# Shaping an antibody interface on a DUF4258 protein

The target was a bacterial DUF4258 domain-containing protein, possibly a single domain of it: MTVKVHPHARERMRERGASENQVMKTVETGERFPAKFGRSGFRRNFVFDGVWRGKEYKTKQIEVYGVEEAANFIVISVVVKYF

The starting binder was an antibody Fv: VH: EVQLVESGGGLVQPGGSLRLSCAASGFTFNDGLTNWVRQAPGKGLEWVGEINIDGEGSTTHYAESVKGRFTISRDDSKNSLYLQMNSLKTEDTAVYYCARNDQDPETGDFYLFGLAPWGQGTTVTVSS VL: DIVMTQTPLSLSVTPGQPASISCKSSQSSDDSYPSLFFNWVLQKPGQSPQRLIYEASKRFSGVPDRFSGSGSGTDFTLKISRVEAEDVGVYYCMQTWEGLTFGQGTKLEIK

Here is the predicted structure of the unmutated complex.
Amino acid sequence: MTVKVHPHARERMRERGASENQVMKTVETGERFPAKFGRSGFRRNFVFDGVWRGKEYKTKQIEVYGVEEAANFIVISVVVKYF
Amino acid sequence: EVQLVESGGGLVQPGGSLRLSCAASGFTFNDGLTNWVRQAPGKGLEWVGEINIDGEGSTTHYAESVKGRFTISRDDSKNSLYLQMNSLKTEDTAVYYCARNDQDPETGDFYLFGLAPWGQGTTVTVSS
Amino acid sequence: DIVMTQTPLSLSVTPGQPASISCKSSQSSDDSYPSLFFNWVLQKPGQSPQRLIYEASKRFSGVPDRFSGSGSGTDFTLKISRVEAEDVGVYYCMQTWEGLTFGQGTKLEIK
Repeated sequence: MTVKVHPHARERMRERGASENQVMKTVETGERFPAKFGRSGFRRNFVFDGVWRGKEYKTKQIEVYGVEEAANFIVISVVVKYF
Repeated sequence: EVQLVESGGGLVQPGGSLRLSCAASGFTFNDGLTNWVRQAPGKGLEWVGEINIDGEGSTTHYAESVKGRFTISRDDSKNSLYLQMNSLKTEDTAVYYCARNDQDPETGDFYLFGLAPWGQGTTVTVSS
Repeated sequence: DIVMTQTPLSLSVTPGQPASISCKSSQSSDDSYPSLFFNWVLQKPGQSPQRLIYEASKRFSGVPDRFSGSGSGTDFTLKISRVEAEDVGVYYCMQTWEGLTFGQGTKLEIK
């Protein structure tokens, strides 16, 4: 299954602190969950131990939302949470 | 009620400049993707450019036909976007719309649900 | 860049008869074109454009069920099972995967 990322989702990934590698690992090895509108979600935590926008956090959680189309998984959104 | 209202159209000579405004009500431009789309007399819809806003950050993209001449900007104090048009040509004559990508209620992103709202349009005429 | 080619460019239809509009997208450098980002838009005379279909086949709220969309890959179709007078206007296909691109438009008129 080939993972494709919408260009605007890729732009927002960078602004939200998600790397391509982290997104791919989330789809490949993350916890699958059902999402709204017939989509699939994948969720994975990453050790962060760093500073994001002036505040310290231990964990970065990445949620990847997408839809399967033919042999592709189309990433439409990437949500990043810090805690 | 969400609305967009364009203004600033008018008659301008080739080589001139004009600034269009797109004012929002019922939501703020602090997050989302908004487009300028134009329609020449008797012609179809043509994408002009976009601004993708994520809080304090923004990214713009433009059609090749306007790149280097047109600039999209934001004014948060007036909850408005602007289209600055420089070095205008007769082929820029059109009705100009601003139109917002509808946001995904689950993720806050904006790729699946088309464009709504559209403004009513403002007319730009570039003529000697 | 993706080019969206509509056929026909105009239709004249007797009320109550069906209509069909085709949209074909050019191949991108990526051999697939996700139908998720394929839309149909209607511009009625003297009005701003309005949404009809998203994800190639899903109707927006308030769109009558006589409108149906289908297709995948590069070939998409909008059908109106029974044309009514209020359906007059210009129909555009639109894609949002790689920028924002419209077809040339198909003008629908009542005969």

Binder residues carry the prefix H: or L: for the heavy or light chain, and target residues carry none. Numbering runs sequentially along each chain rather than following an antibody scheme. All structures and binding effects described here were predicted by computation, and none was measured in a laboratory.

The site had a helical part, bearing His8, Glu11, Arg12, Glu15 and Arg16, and a set of strands, bearing Tyr65, Val67, Ile74, Ile76 and Ser77. His6 lay just before the helix, and Lys36, Phe37 and Arg39 formed a basic and aromatic patch. CDR-H2 met the helix, the light chain covered His6 and the hydrophobic strand residues, and CDR-H3 reached from the helix to Phe37. Each mutant was made from, and compared with, the best design so far, called the reference.

## CDR-H3 and the surface around Ser77

H:D109V with H:F113H was predicted to render the binder less potent than the reference. H:Asp109 had rested against Ser77, and H:Phe113 against Phe37. The mutant could not be placed reliably on the target, so its contacts were unknown.

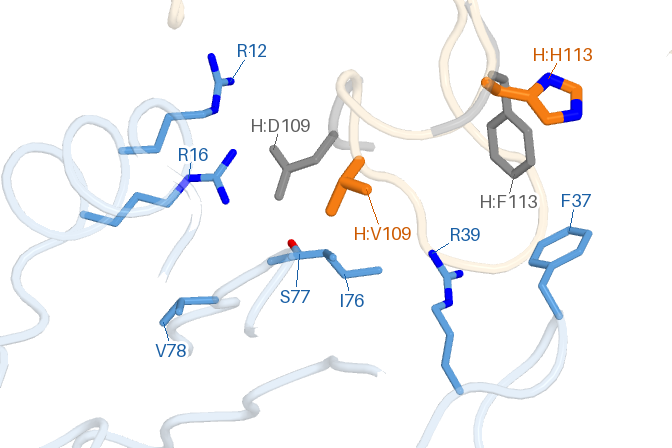
H:D109V and H:F113H overlaid on the reference pose near Ser77 and Phe37, with old side chains gray, new ones orange and target residues blue. These views use one predicted model apiece and draw its polar contacts as dashes; the description keeps to bonds found in a majority of the models.

With H:D109F, H:F110W, L:S32D and L:L36V, computed binding fell far below the reference. H:Phe110 had lain against His8 and Arg12, and L:Leu36 against Val67 and Ile74. Enlarging two adjacent loop residues while shortening the leucine may have spoiled the fit, but there was no dependable pose to confirm this.

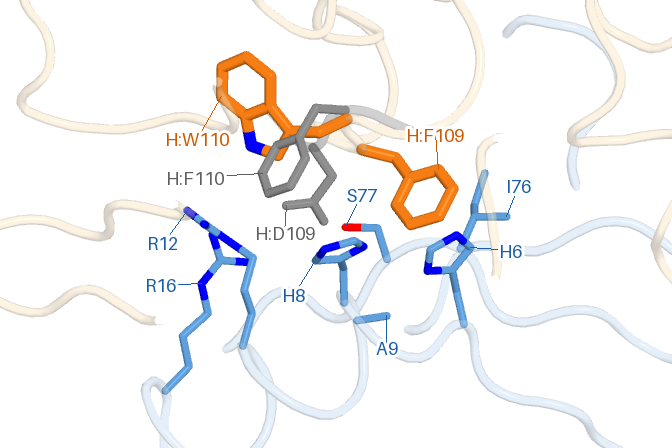
H:D109F and H:F110W overlaid on the reference pose near His8, Arg12 and Ser77.

The H:D109V, H:L112F mutant performed far worse than the reference in the predictions. It altered the side chains touching Ser77 and Ile76, respectively. Its binding mode was unresolved, leaving the cause open.

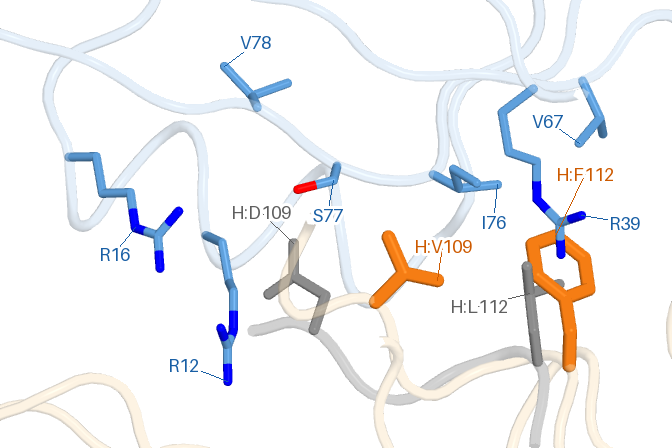
H:D109V and H:L112F with Arg12, Arg16, Ile76 and Ser77.

As a result of H:N52G, H:D54R, H:E106R and H:L112V, predicted affinity decreased sharply. H:Asp54 had formed salt bridges with Arg12 and Arg16, H:Glu106 had paired with Arg39, and H:Asn52 had hydrogen-bonded to Glu11 and Arg12. No reliable pose emerged, but repulsion between the new arginines and those of the target was a plausible cause.

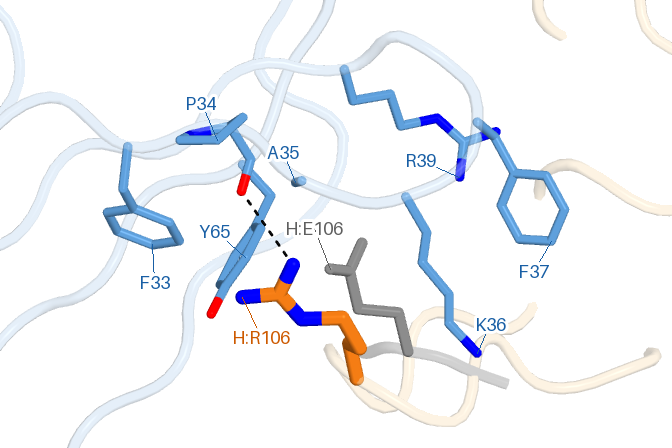
H:E106R with Lys36, Arg39 and Tyr65.

H:D104E, H:D109Y and H:Y111S were expected to leave the binder about as potent as the reference. H:Glu104 preserved the salt bridge to Arg39, and H:Tyr109 still touched Ser77. H:Ser111 gave up the tyrosine's contacts with His6, His8 and Ala9, suggesting that these were dispensable or that their loss was offset. The mutations were not retained.

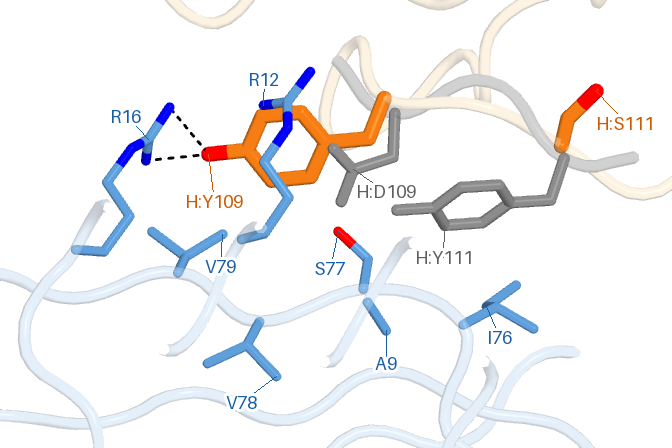
H:D109Y and H:Y111S with Ala9, Arg12 and Ser77.

With H:E106D and H:D109R, modelled binding went down. H:Glu106 had reached Lys36, Arg39 and Tyr65, which a shorter aspartate might fail to do, and H:Arg109 brought positive charge toward an arginine-rich surface. Both explanations were tentative because the pose was uncertain.

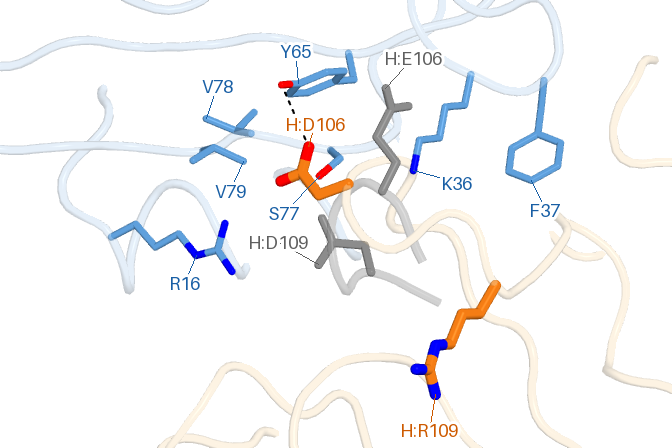
H:E106D and H:D109R with Arg16, Lys36, Tyr65 and Ser77.

## The helix and its flanking contacts

Against the target, the H:D54Q, H:Y111Q mutant was predicted to perform worse than the reference. Neutral H:Gln54 lost the salt bridges to Arg12 and Arg16, while H:Gln111 lay against Phe37 instead of His6, His8 and Ala9. The binder shifted, also separating H:Asp31 from Arg12. A new bridge from H:Glu56 to Arg16 apparently did not compensate.

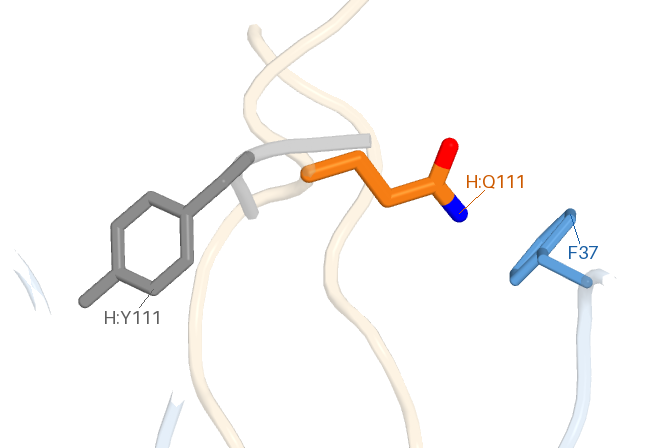
H:Y111Q beside Phe37, with the reference binder overlaid on the new pose.

Following H:E106Y, H:T107S, L:P34E and L:L36H, computed affinity dropped steeply. These mutations removed the acid paired with Arg39, trimmed a side chain touching Tyr65 and Ser77, added an acid near Glu69, and put a polar ring where leucine had met Val67 and Ile74. Any could have contributed, and the complex could not be modelled with confidence.

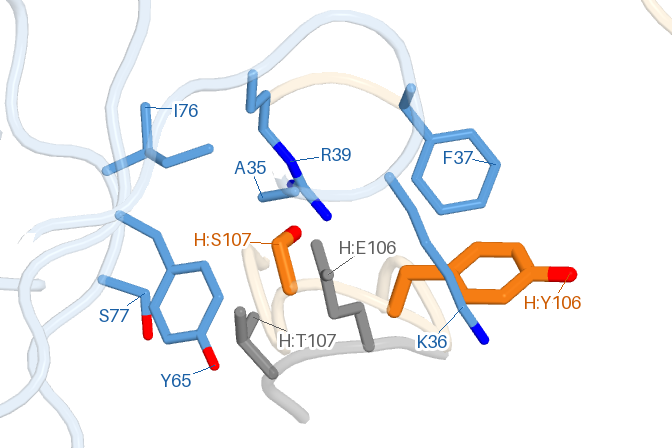
H:E106Y and H:T107S overlaid on the reference pose near Arg39, Tyr65 and Ser77.

H:N52D, L:Y33W and L:T96S were predicted to make the binder more potent. H:Asn52 had hydrogen-bonded to Glu11 and Arg12, whereas the similarly sized aspartate formed a salt bridge with Arg12 and touched His8. This pairing may have outweighed the nearby like charge of Glu11, although it was not tested alone. L:Ser96 kept the backbone hydrogen bond to His6, and neither aromatic residue at L:33 made a steady contact. This mutant became the reference.

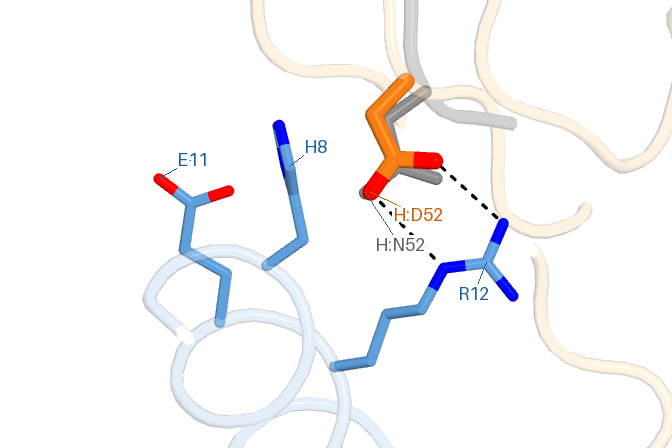
H:N52D with His8, Glu11 and Arg12.

## Packing around His6 and His8

With H:E50Q, H:F110E, L:P34I and L:W97L, predicted binding was far down. In the reference, H:Glu50 hydrogen-bonded to His8, H:Phe110 lay against Arg12, L:Pro34 touched Ile74, and L:Trp97 covered Lys4 through Pro7. Losing two broad aromatic surfaces was a possible cause, though the mutant gave no trustworthy pose.

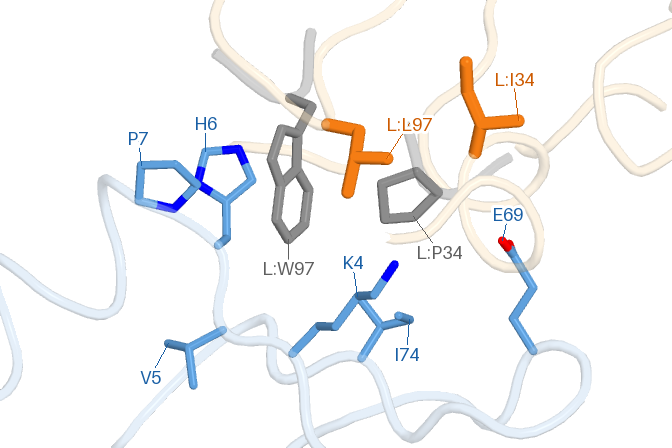
L:W97L and L:P34I overlaid on the reference pose near Lys4, His6, Pro7 and Ile74.

The H:D109V, H:L112F pair, tried again on the new reference, performed better in the predictions. H:Val109 surrendered the salt bridges that aspartate had by then formed with Arg12 and Arg16, and settled against Tyr65 and Ser77. H:Leu112 had only grazed Arg39 and Ile76, but in a shifted pose the phenylalanine met His6 and His8. H:Asp104 also switched from Arg39 to Lys36. Both mutations were carried forward. The same pair had fared far worse in the starting binder, so its effect depended on the surrounding sequence.

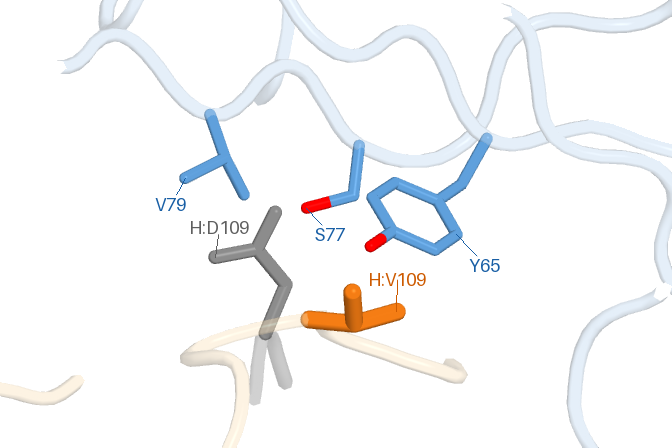
H:D109V with Tyr65, Ser77 and Val79, the reference binder being overlaid on the new pose.

As a result of H:D52Y and L:W97F, expected affinity decreased greatly. H:Asp52 had bonded to His8 and Arg12, and L:Trp97 had covered Val5, His6, Pro7 and Ile74. The new contacts could not be established, but loss of the charge and a smaller ring could each have weakened the interface.

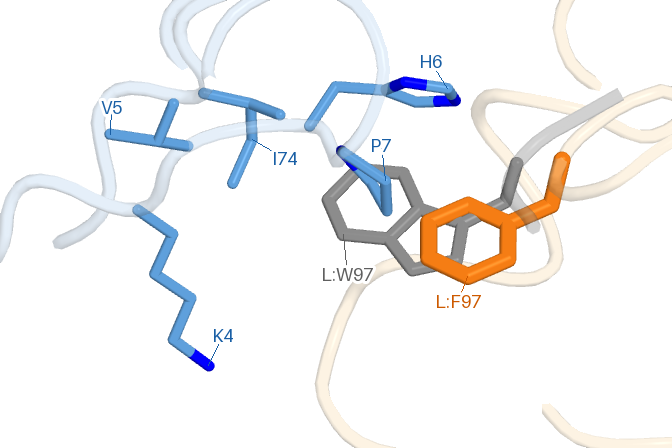
L:W97F with Val5, His6, Pro7 and Ile74.

H:G55L, H:Y111Q and L:D31Y were predicted to render the binder much less potent. H:Leu55 brushed Arg53 where glycine had made no steady contact, and L:Tyr31 lost the aspartate's faint contacts with Lys4 and Asn72. H:Gln111 stayed on Phe37 and added a backbone hydrogen bond to Arg39. These modest changes did not explain so large a decline.

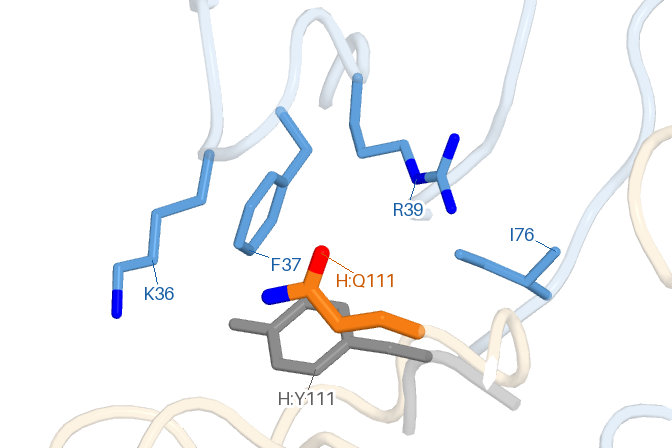
H:Y111Q with Lys36, Phe37, Arg39 and Ile76.

With H:D52F and H:F112P, computed binding fell sharply. H:Phe52 still touched His8 but could not form the salt bridge to Arg12. H:Pro112 abandoned His6 and His8 and only skimmed Arg39. The pose shifted, and H:Ile53 lost its backbone hydrogen bond to Arg12, consistent with a loosened hold on the helix.

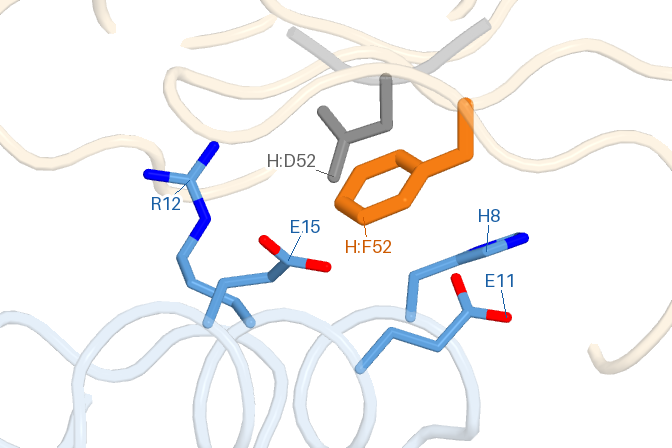
H:D52F with His8, Glu11, Arg12 and Glu15.

## The edges at Lys4 and Phe37

The L:S32E, L:W33Y mutant was modelled as performing far worse than the reference. L:Glu32 exchanged a hydrogen bond to Glu69 for a salt bridge to Lys4. L:Trp33 had come to rest on Lys4, Glu69 and Ile74, whereas tyrosine met Lys4, Asn72 and Ile74. Losing the Glu69 contacts, along with the backbone hydrogen bond from H:Phe110 to Ser77, may have cost more than the new bridge supplied.

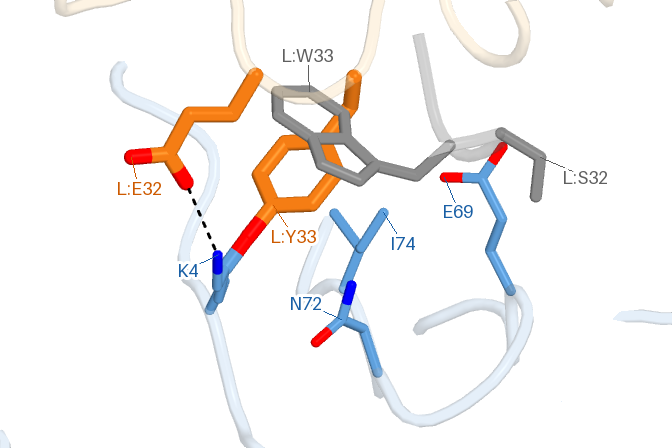
L:S32E and L:W33Y with Lys4, Glu69, Asn72 and Ile74, the reference binder being overlaid on the new pose.

As a result of H:E50D, H:F113H, L:P34L and L:Y54F, predicted affinity increased. The shorter H:Asp50 no longer sat close to Glu11, which probably eased repulsion. H:His113 kept the contact with Phe37 but not with Arg39, and the framework residue L:Phe54 reached Phe37 where tyrosine had made no steady contact. Position L:34 stayed clear of the target, while H:Tyr111 gained packing against Lys36, Arg39 and Ile76. No single mutation could be credited, and all four entered the reference.

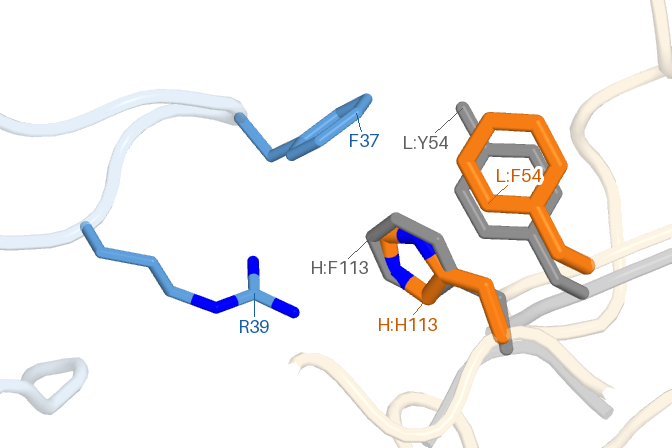
H:F113H and L:Y54F with Phe37 and Arg39.

H:H113S with L:S32D was expected to make the binder far less potent. H:Ser113 scarcely reached Phe37, against which the histidine ring had packed. L:Asp32, like the serine before it, only grazed Glu69, but now carried a like charge. Lost ring packing, repulsion or both could have accounted for the decline, and the reference stood.

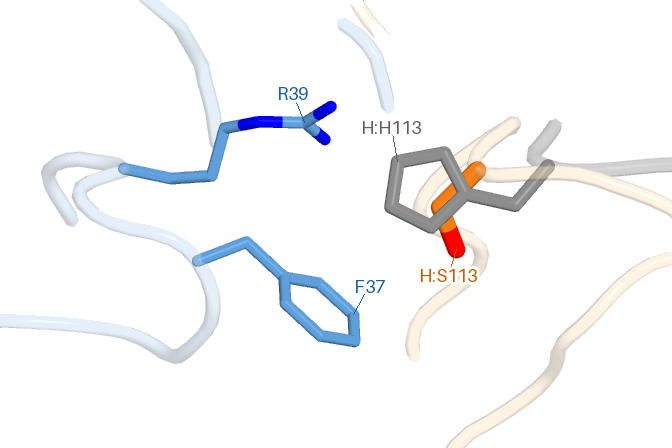
H:H113S with Phe37 and Arg39.

## The assembled interface

The best design carried H:E50D, H:N52D, H:D109V, H:L112F, H:F113H, L:Y33W, L:P34L, L:Y54F and L:T96S. It was predicted to bind far better than the starting Fv, and its interface was modelled with confidence.

Its sequence was: VH: EVQLVESGGGLVQPGGSLRLSCAASGFTFNDGLTNWVRQAPGKGLEWVGDIDIDGEGSTTHYAESVKGRFTISRDDSKNSLYLQMNSLKTEDTAVYYCARNDQDPETGVFYFHGLAPWGQGTTVTVSS VL: DIVMTQTPLSLSVTPGQPASISCKSSQSSDDSWLSLFFNWVLQKPGQSPQRLIFEASKRFSGVPDRFSGSGSGTDFTLKISRVEAEDVGVYYCMQSWEGLTFGQGTKLEIK

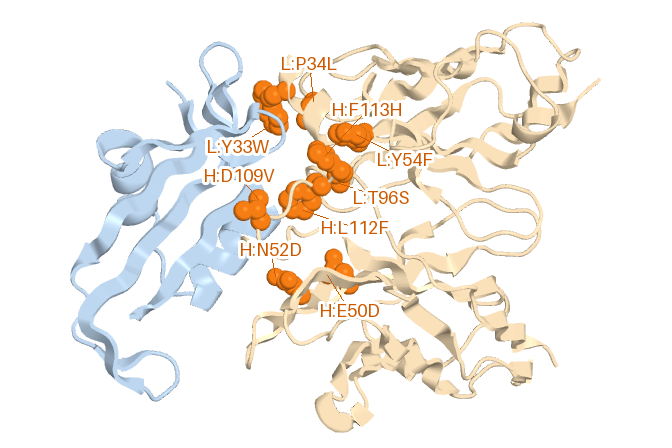
The final complex, with the target pale blue, the binder pale orange and side chains that differ from the start shown as orange spheres.

At the helix, the predictions favored short acidic side chains facing the arginines. H:Asp31, H:Asp52 and H:Asp54 converged on Arg12, and H:Asp54 also engaged Arg16. Acids served the other basic patch too, with H:Asp104 on Lys36 and L:Glu55 on Arg39.

Elsewhere they favored rings and hydrophobic packing. H:Phe110, H:Phe112, L:Phe37 and L:Trp97 surrounded His6 and His8, while H:Tyr111, H:His113 and L:Phe54 gathered around the target's Phe37. On the strands, H:Val109 met Tyr65 and Ser77, L:Leu36 met Val67, and L:Trp33 met Lys4, Glu69 and Ile74.

The predictions disfavored mutants that removed the acid at H:52 or H:54, replaced H:Glu106 or L:Leu36, placed an acid at L:32, shrank H:112 or L:97, or removed the ring at H:113. Because every mutant combined several mutations, and one pair reversed its effect between backgrounds, these preferences applied most securely to the residues in combination.